Client: My target is a Bacteroidales protein containing a polymerase nucleotidyl transferase domain, and this sequence may be just one domain: MRRPDIIRKIAETMHHIAPTAKTVLYGSEARGEARPDSDIDLLILLEDSEQPFEERELEIVRQLYKVELDSGVIISPHIVLRCLWEKVSTPFSINIQKEGITL

My starting binder is an antibody Fv: VH: EVQLVESGPALVKPTQTLTLTCSFSGFSLSTIFVGVSWIRQPPGKALEWLALIVNLGYDDYITYSSSLKTRLTISKDTSKSQVVLTMTNMDPVDTATYYCARGQKLEGGTRGVFDLWGRGTLVTVSS VL: QPVLTQPPSASGTPGQRVTISCSGSSSNIEALRISWYQQVPGTAPKLLIYGNTNRLSGVPDRFSGSKSATSASLAISGLQSEDEADYYCAAPEPGSNGKTVFGGGTKLTVL

Computed backbone of the complex, before any changes:
Amino acid sequence: MRRPDIIRKIAETMHHIAPTAKTVLYGSEARGEARPDSDIDLLILLEDSEQPFEERELEIVRQLYKVELDSGVIISPHIVLRCLWEKVSTPFSINIQKEGITL
Amino acid sequence: EVQLVESGPALVKPTQTLTLTCSFSGFSLSTIFVGVSWIRQPPGKALEWLALIVNLGYDDYITYSSSLKTRLTISKDTSKSQVVLTMTNMDPVDTATYYCARGQKLEGGTRGVFDLWGRGTLVTVSS
Amino acid sequence: QPVLTQPPSASGTPGQRVTISCSGSSSNIEALRISWYQQVPGTAPKLLIYGNTNRLSGVPDRFSGSKSATSASLAISGLQSEDEADYYCAAPEPGSNGKTVFGGGTKLTVL
């Protein structure tokens, strides 16, 4: 990780607003190759809930955008239900399993 | 048609408080992640950013120029499609064209990006 | 406090490629996402480029942006008389998101 302070802030935010979610750092930051202006790429796996997915997604996007505004670093969340993610086997999902860092 | 229009006094005396209104149409600040900034430009000089307000849904994100923060207040009235800037203790060096500009999220985030500008309004500060 | 430095002027003839530079006061522009604005005299600025290289929809492809570790550049190929304007770079202030710093501006003259 090249930018550990912002990663820590993201982890704190996610633990506060979505404690049951699994947040996985991937991409250049996870590989240790991030440029100072690189996006921070996040996979966010949500558990099933009676609360609509769209409402849960919007709250996460809102709070991460606040972190983005405070820090100056672009945060790119990919939010999906865990059960749907576990059915996926693409080059993308394989790369995250290989290089991802759970926050 | 999407537009912003600045309004306020053309002439202000030193020490007075300036109030500027940005009236907009064709978009809404009730849309999440849409924001408005104020930027000024003294005659013949560079652009200077002043303040930002962004809708985050149930609250707003507000920030100000570090050098001017004690003199600035930004607020919105979504029902009137307006954003208001107040600047206290005006001085002749504050003579400038004042712009409001929309910022919205582009490619996952909007930072320092103003995709739509008003025409500007000249404010002269003179005794 | 970061300052974005631009040359005060640039010039070219129709058909030329012109490049306008933008550099940081502490020589570390590397962490910044640069945007570029065109201001025709007597008008409001217009966004051309954001995120270092992304052209806003409707901006001609002869405008391009680039960024290195030490500077950002706006390039205008196939220069036209209507390109005569002031050009500003802008970036977020480091460590204070939502805040923006503008460069001093470059007056482009088309000869």

Where does it sit?

Consultant: Along the target's helix from L58 to S71, the following stretch from G72 to P77, and the acidic loop from P36 to D39. All structures and binding effects here come from computation, not experiment. Numbering runs sequentially along each chain. Binder residues carry VH or VL, and unprefixed residues are the target's.

Client: Is VH I32W + VL E30L likely to make the binder stickier?

Consultant: No, likely far less sticky. In the starting design, VH I32 in CDR-H1 rests against L58, and VL E30 in CDR-L1 against P36. The variant has no reliable pose. Tryptophan may crowd the helix, or leucine may suit the polar loop poorly, but the effects cannot be separated.

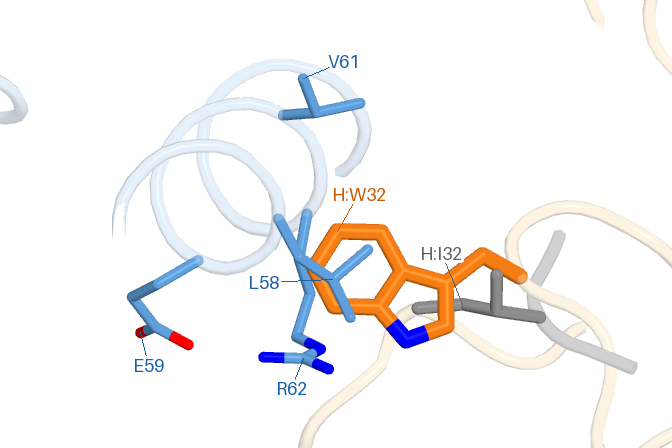
VH I32W laid onto the earlier pose near target L58, E59, V61 and R62, with the old side chain gray, the new one orange and target residues blue. Only one of the repeated predictions is pictured each time, with dashes for its possible hydrogen bonds; the text goes by what most predictions agree on, which may be fewer bonds.

Client: What happens to affinity with VH Y58R?

Consultant: Predicted affinity holds about steady. This CDR-H2 tyrosine hydrogen-bonds to E59 and Q63 and lies against E59 and R62. Arginine keeps only the R62 contact and brings like charges together, so the tyrosine's hydrogen bonds seem dispensable. The starting sequence remains the working design, our best so far.

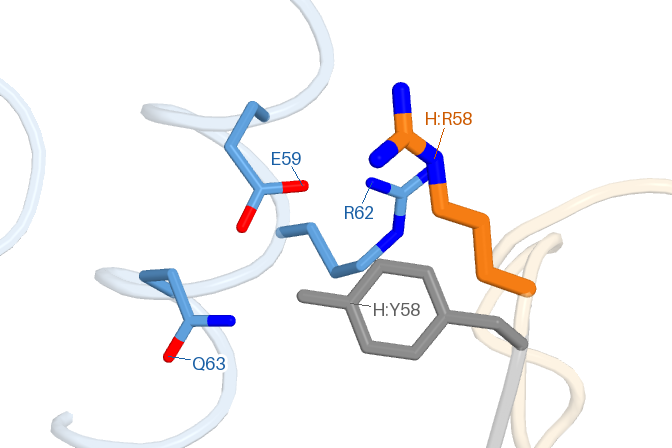
VH Y58R beside target E59, R62 and Q63.

Client: Where does VH L56D + VH Y58D stand against the working design?

Consultant: Behind it in predicted binding, with no dependable pose. VH L56, also in CDR-H2, lies against R62, Y65 and K66 and makes a backbone hydrogen bond to R62. Basic neighbours might seem to invite aspartates, but these short, charged side chains probably cover the helix poorly, and E59 may repel them.

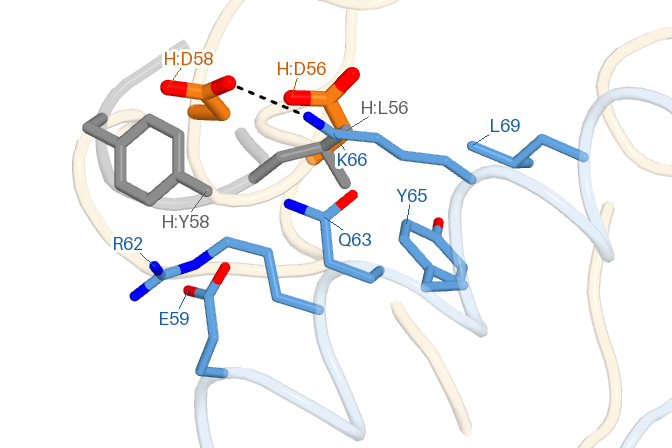
VH L56D + VH Y58D with target E59, R62, Q63, Y65, K66 and L69.

Client: Does VH F33P bind more or less avidly?

Consultant: More avidly, the predictions say, so it becomes the working design. In CDR-H1, phenylalanine touches V61, R62 and Y65, while proline keeps only Y65. Meanwhile VH I32 gains V61, VH V54 gains Y65 and VH K105 gains E68, though VH L56 loses R62 and Y65. The benefit may come from the surrounding loops settling differently.

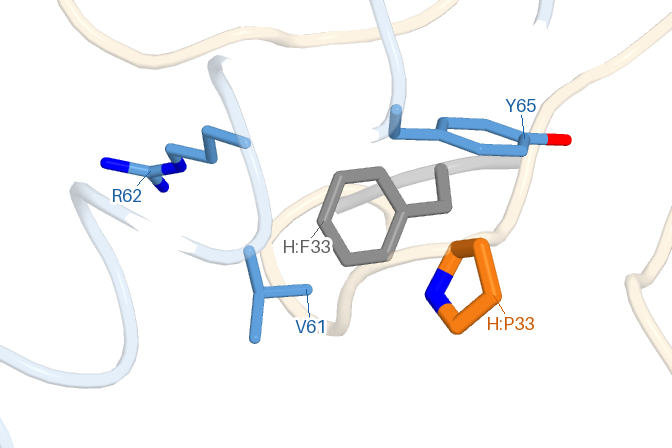
VH F33P beside target V61, R62 and Y65.

Client: Is VH Y61V likely to make it stickier?

Consultant: No, likely less sticky. This CDR-H2 tyrosine spans K66, L69 and D70 and hydrogen-bonds to D70. Valine reaches only L69, and VH I32 also loses its hold on the helix. Salt bridges form from VH D59 to K66 and VH R111 to E68, but apparently cannot make up for the ring and its hydroxyl.

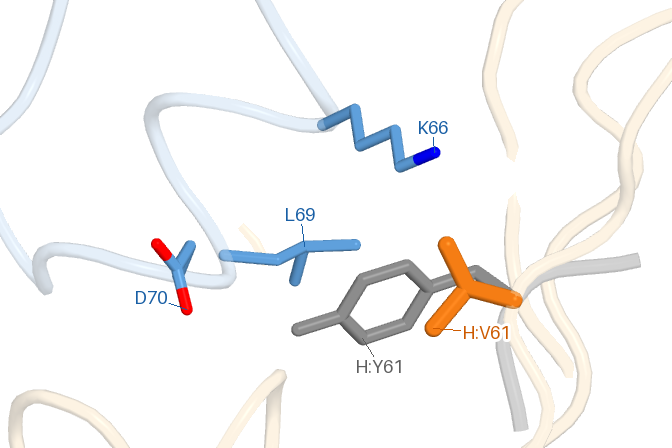
VH Y61V beside target K66, L69 and D70.

Client: How does affinity respond to VH G109Y + VL G95D?

Consultant: It is predicted to fall. VH G109 in CDR-H3 only brushes D39 and I74, and VL G95 in CDR-L3 brushes D70. The tyrosine settles against I74, but the aspartate finds no lasting partner, and VH K105 loses E68. Lost glycine flexibility or repulsion from D70 could be responsible.

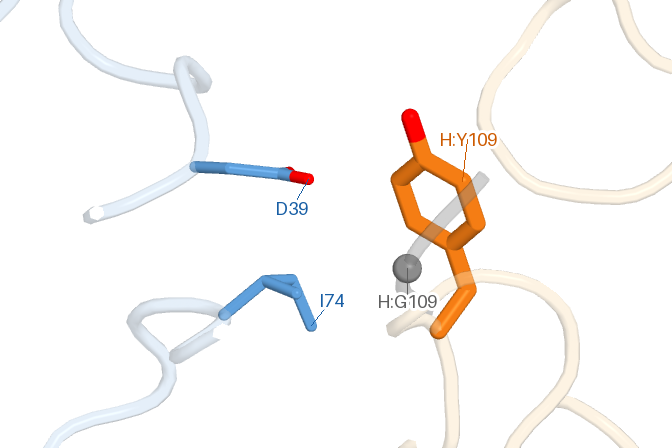
VH G109Y beside target D39 and I74.

Client: Where does VH S30Y + VH R111K stand?

Consultant: Behind the working design, as modelled. VH S30 in CDR-H1 grazes R62, and as tyrosine makes a backbone hydrogen bond to it. VH R111 in CDR-H3 lies on E68, L69 and G72; lysine gives up G72 but hydrogen-bonds to the L69 backbone. VH I32 comes away from L58, V61 and R62, which may outweigh the new bonds. Neither swap can be singled out.

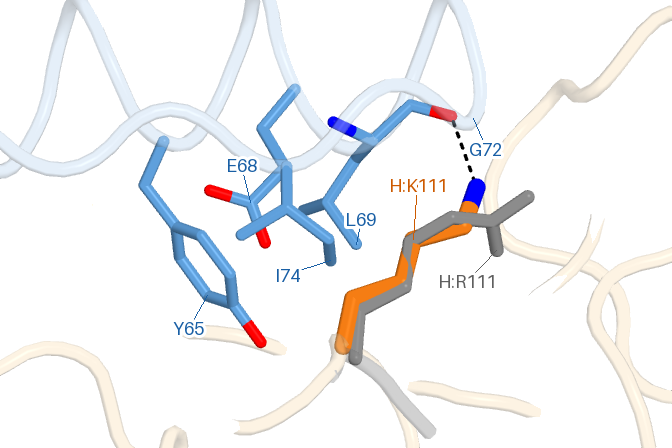
VH R111K with target Y65, E68, L69, G72 and I74.

Client: Does VH G108L bind more or less avidly?

Consultant: Less avidly, by prediction. This CDR-H3 glycine skims D39, and leucine merely skims S76. Hydrogen bonds appear from VH S30 to R62 and VH R111 to L69, so the contacts don't explain the decline. Perhaps the loop needs a bend that glycine makes easily.

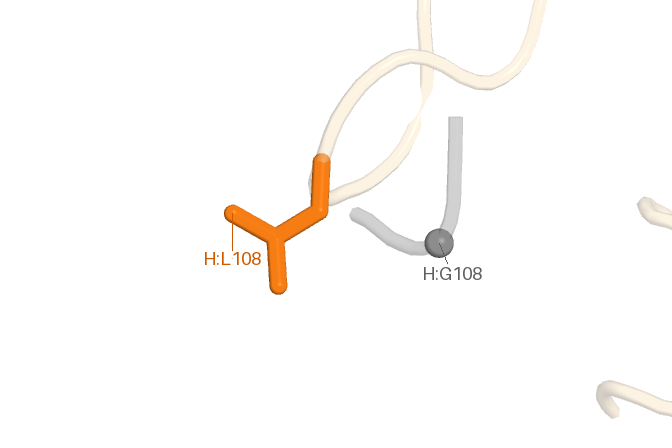
VH G108L with the old binder laid onto the new pose and no target residue close enough to draw.

Client: Is VH Y61A + VL G98R likely to be stickier?

Consultant: No, likely much less sticky, and no trustworthy pose emerges. VH Y61 covers K66, L69 and D70, while VL G98 in CDR-L3 hydrogen-bonds to L69, backbone to backbone. Alanine removes the ring, as valine does, and arginine may disturb that close backbone approach. Together they plausibly undo the grip on the helix's end.

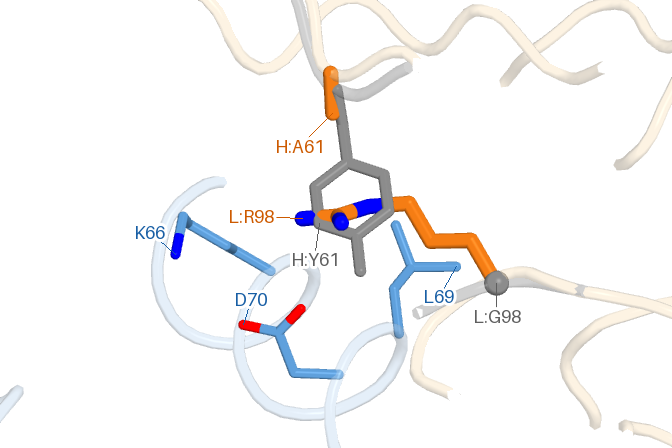
VH Y61A + VL G98R laid onto the earlier pose near target K66, L69 and D70.

Client: What does VL A31L do to affinity?

Consultant: Computed affinity falls sharply. The CDR-L1 alanine sits against P36, and with leucine there is no credible pose. As this is the only swap, it suggests there is little room for more than a methyl group beside the target's loop.

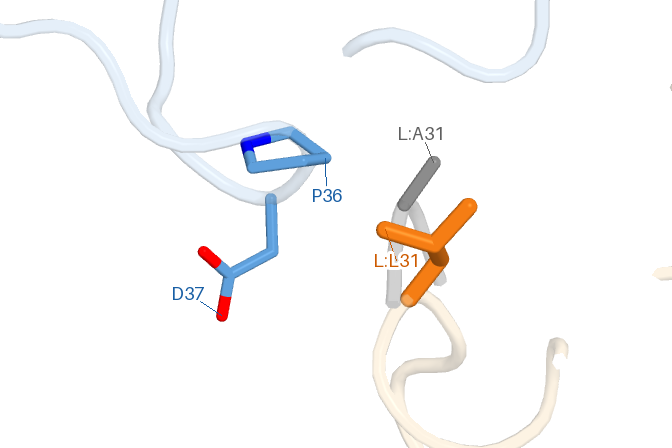
VL A31L beside target P36 and D37.

Client: Where does VL P94S stand?

Consultant: About level in predicted binding, so the working design keeps its proline. Neither residue makes sustained contact with the target from this CDR-L3 position, and the loop apparently manages without proline's stiffness.

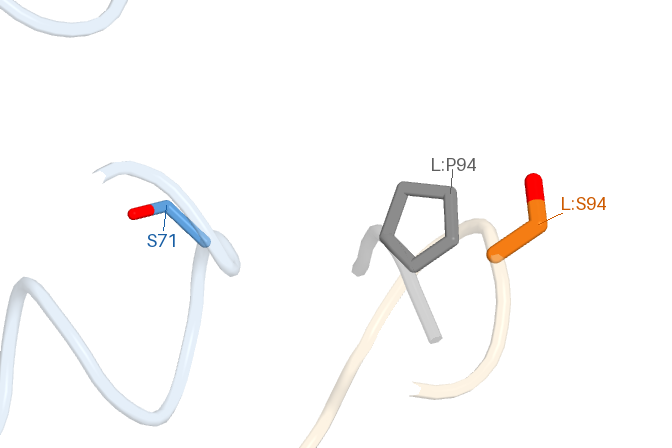
VL P94S near target S71.

Client: Does VL E30G bind more or less avidly?

Consultant: The expectation is less avidly. Glutamate rests against P36, whereas glycine only grazes P36 and D37. Removing a negative charge near an acidic loop might sound helpful, but the side chain seems to supply useful packing, and glycine may also loosen CDR-L1.

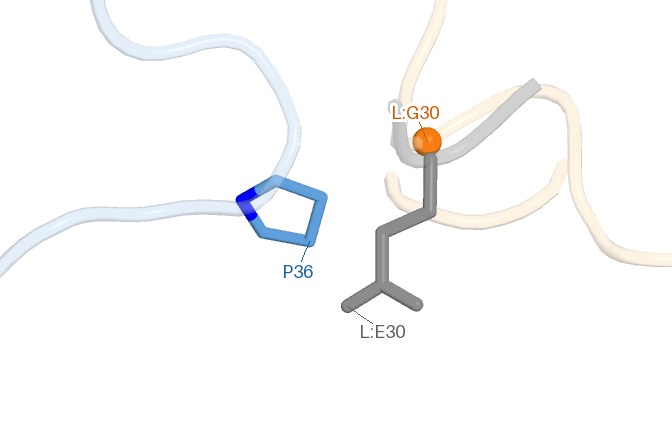
VL E30G beside target P36.

Client: Is VH P33I likely to make it stickier?

Consultant: No, likely less sticky. Proline touches only Y65, and isoleucine adds V61 and R62, much like the original phenylalanine. Both do worse than proline, so touching more of the helix is evidently not enough. Loop shape may matter too.

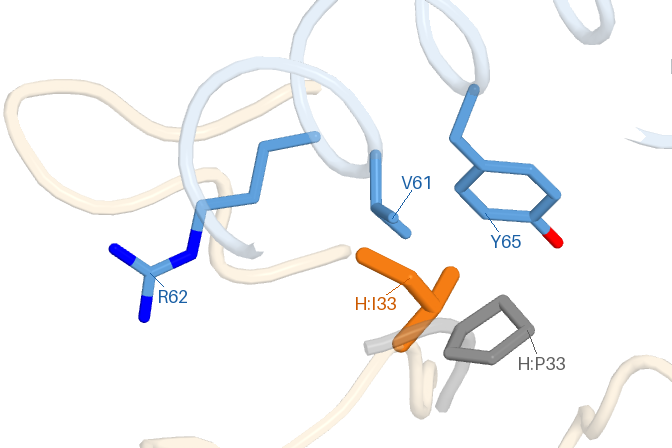
VH P33I beside target V61, R62 and Y65.

Client: What happens to affinity with VH I32Y?

Consultant: It stays about the same in the predictions, so isoleucine remains. Isoleucine meets L58, V61 and R62, and tyrosine only V61. However, VH P33 picks up V61 and R62, and VH S30 makes a backbone hydrogen bond to R62. The neighbours seem to compensate, letting an aromatic ring fit here.

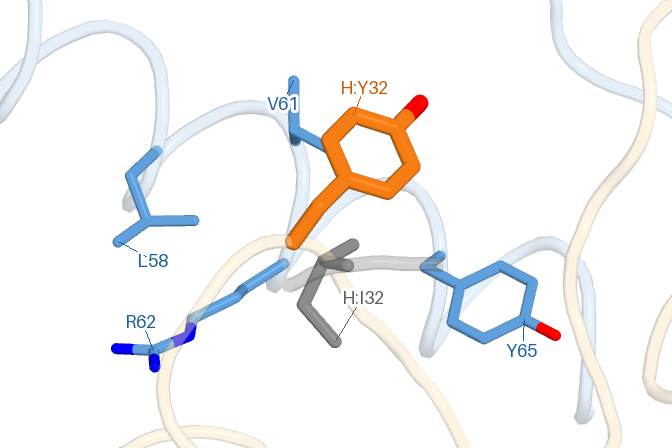
VH I32Y with target L58, V61, R62 and Y65.

Client: Where does VH R111P stand?

Consultant: Ahead in predicted binding, and it becomes the working design. Arginine lies on E68, L69 and G72. Proline keeps E68 and L69 and trades G72 for Y65, while VH L56 regains R62. A positive charge is apparently unnecessary despite E68. The compact ring may fit the helix better and steady CDR-H3.

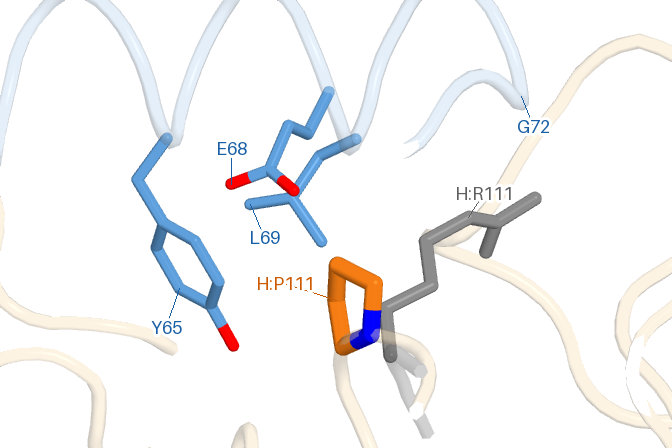
VH R111P with target Y65, E68, L69 and G72.

Client: Does VH P33Y + VH G112P bind more or less avidly?

Consultant: More avidly, as computed, so both swaps carry forward. Tyrosine keeps proline's contact with Y65 and adds V61. In CDR-H3, VH G112 grazes Y65 and its replacement grazes L69, while VH T110 gains G72. Aromatic packing or a stiffer CDR-H3 could account for the gain, but neither swap appears alone.

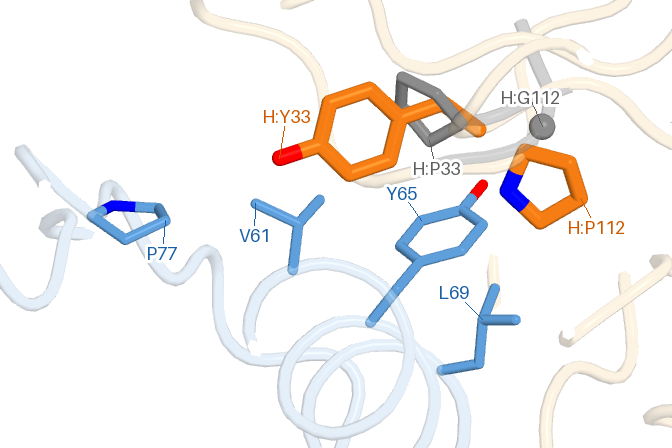
VH P33Y + VH G112P with target V61, Y65, L69 and P77.

Client: Which design is best overall?

Consultant: That last variant, which differs from the start by VH F33Y + VH R111P + VH G112P. It is predicted to bind far better than the start, with a confidently modelled interface.

Its sequence is: VH: EVQLVESGPALVKPTQTLTLTCSFSGFSLSTIYVGVSWIRQPPGKALEWLALIVNLGYDDYITYSSSLKTRLTISKDTSKSQVVLTMTNMDPVDTATYYCARGQKLEGGTPPVFDLWGRGTLVTVSS VL: QPVLTQPPSASGTPGQRVTISCSGSSSNIEALRISWYQQVPGTAPKLLIYGNTNRLSGVPDRFSGSKSATSASLAISGLQSEDEADYYCAAPEPGSNGKTVFGGGTKLTVL

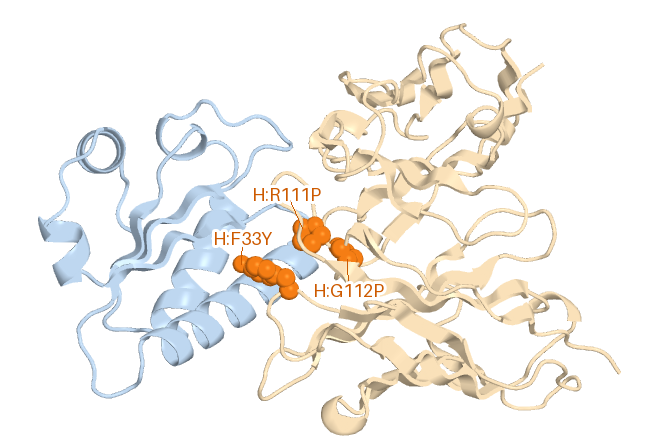
The final complex, with the target pale blue, the binder pale orange and side chains that differ from the start as orange spheres.

Client: What does this target want from a binder?

Consultant: The predictions favor close, largely nonpolar packing along the helix. VH I32 covers L58 and V61, though tyrosine also serves. VH Y33, VH V54 and VH P111 gather around Y65, and VH L56 lies on R62 and K66. At VH 33, proline beats phenylalanine and isoleucine, while tyrosine is supported only alongside VH P112. The helix's end favors the ring and hydroxyl of VH Y61, with VL G98 bonding to the L69 backbone.

The target's acidic residues take polar partners in the model: VH K105 pairs with E68, VL R33 with D39, and VL N52 and framework VL K67 with D37, although no variant changes these. Beside P36, the predictions favor a small VL A31 and a side chain at VL 30, such as its glutamate. VH 58 tolerates arginine, and VL 94 serine.

They argue against shrinking VH Y61, enlarging VL A31 or VH G108, stripping VL E30 to glycine, and placing aspartates at both VH 56 and VH 58.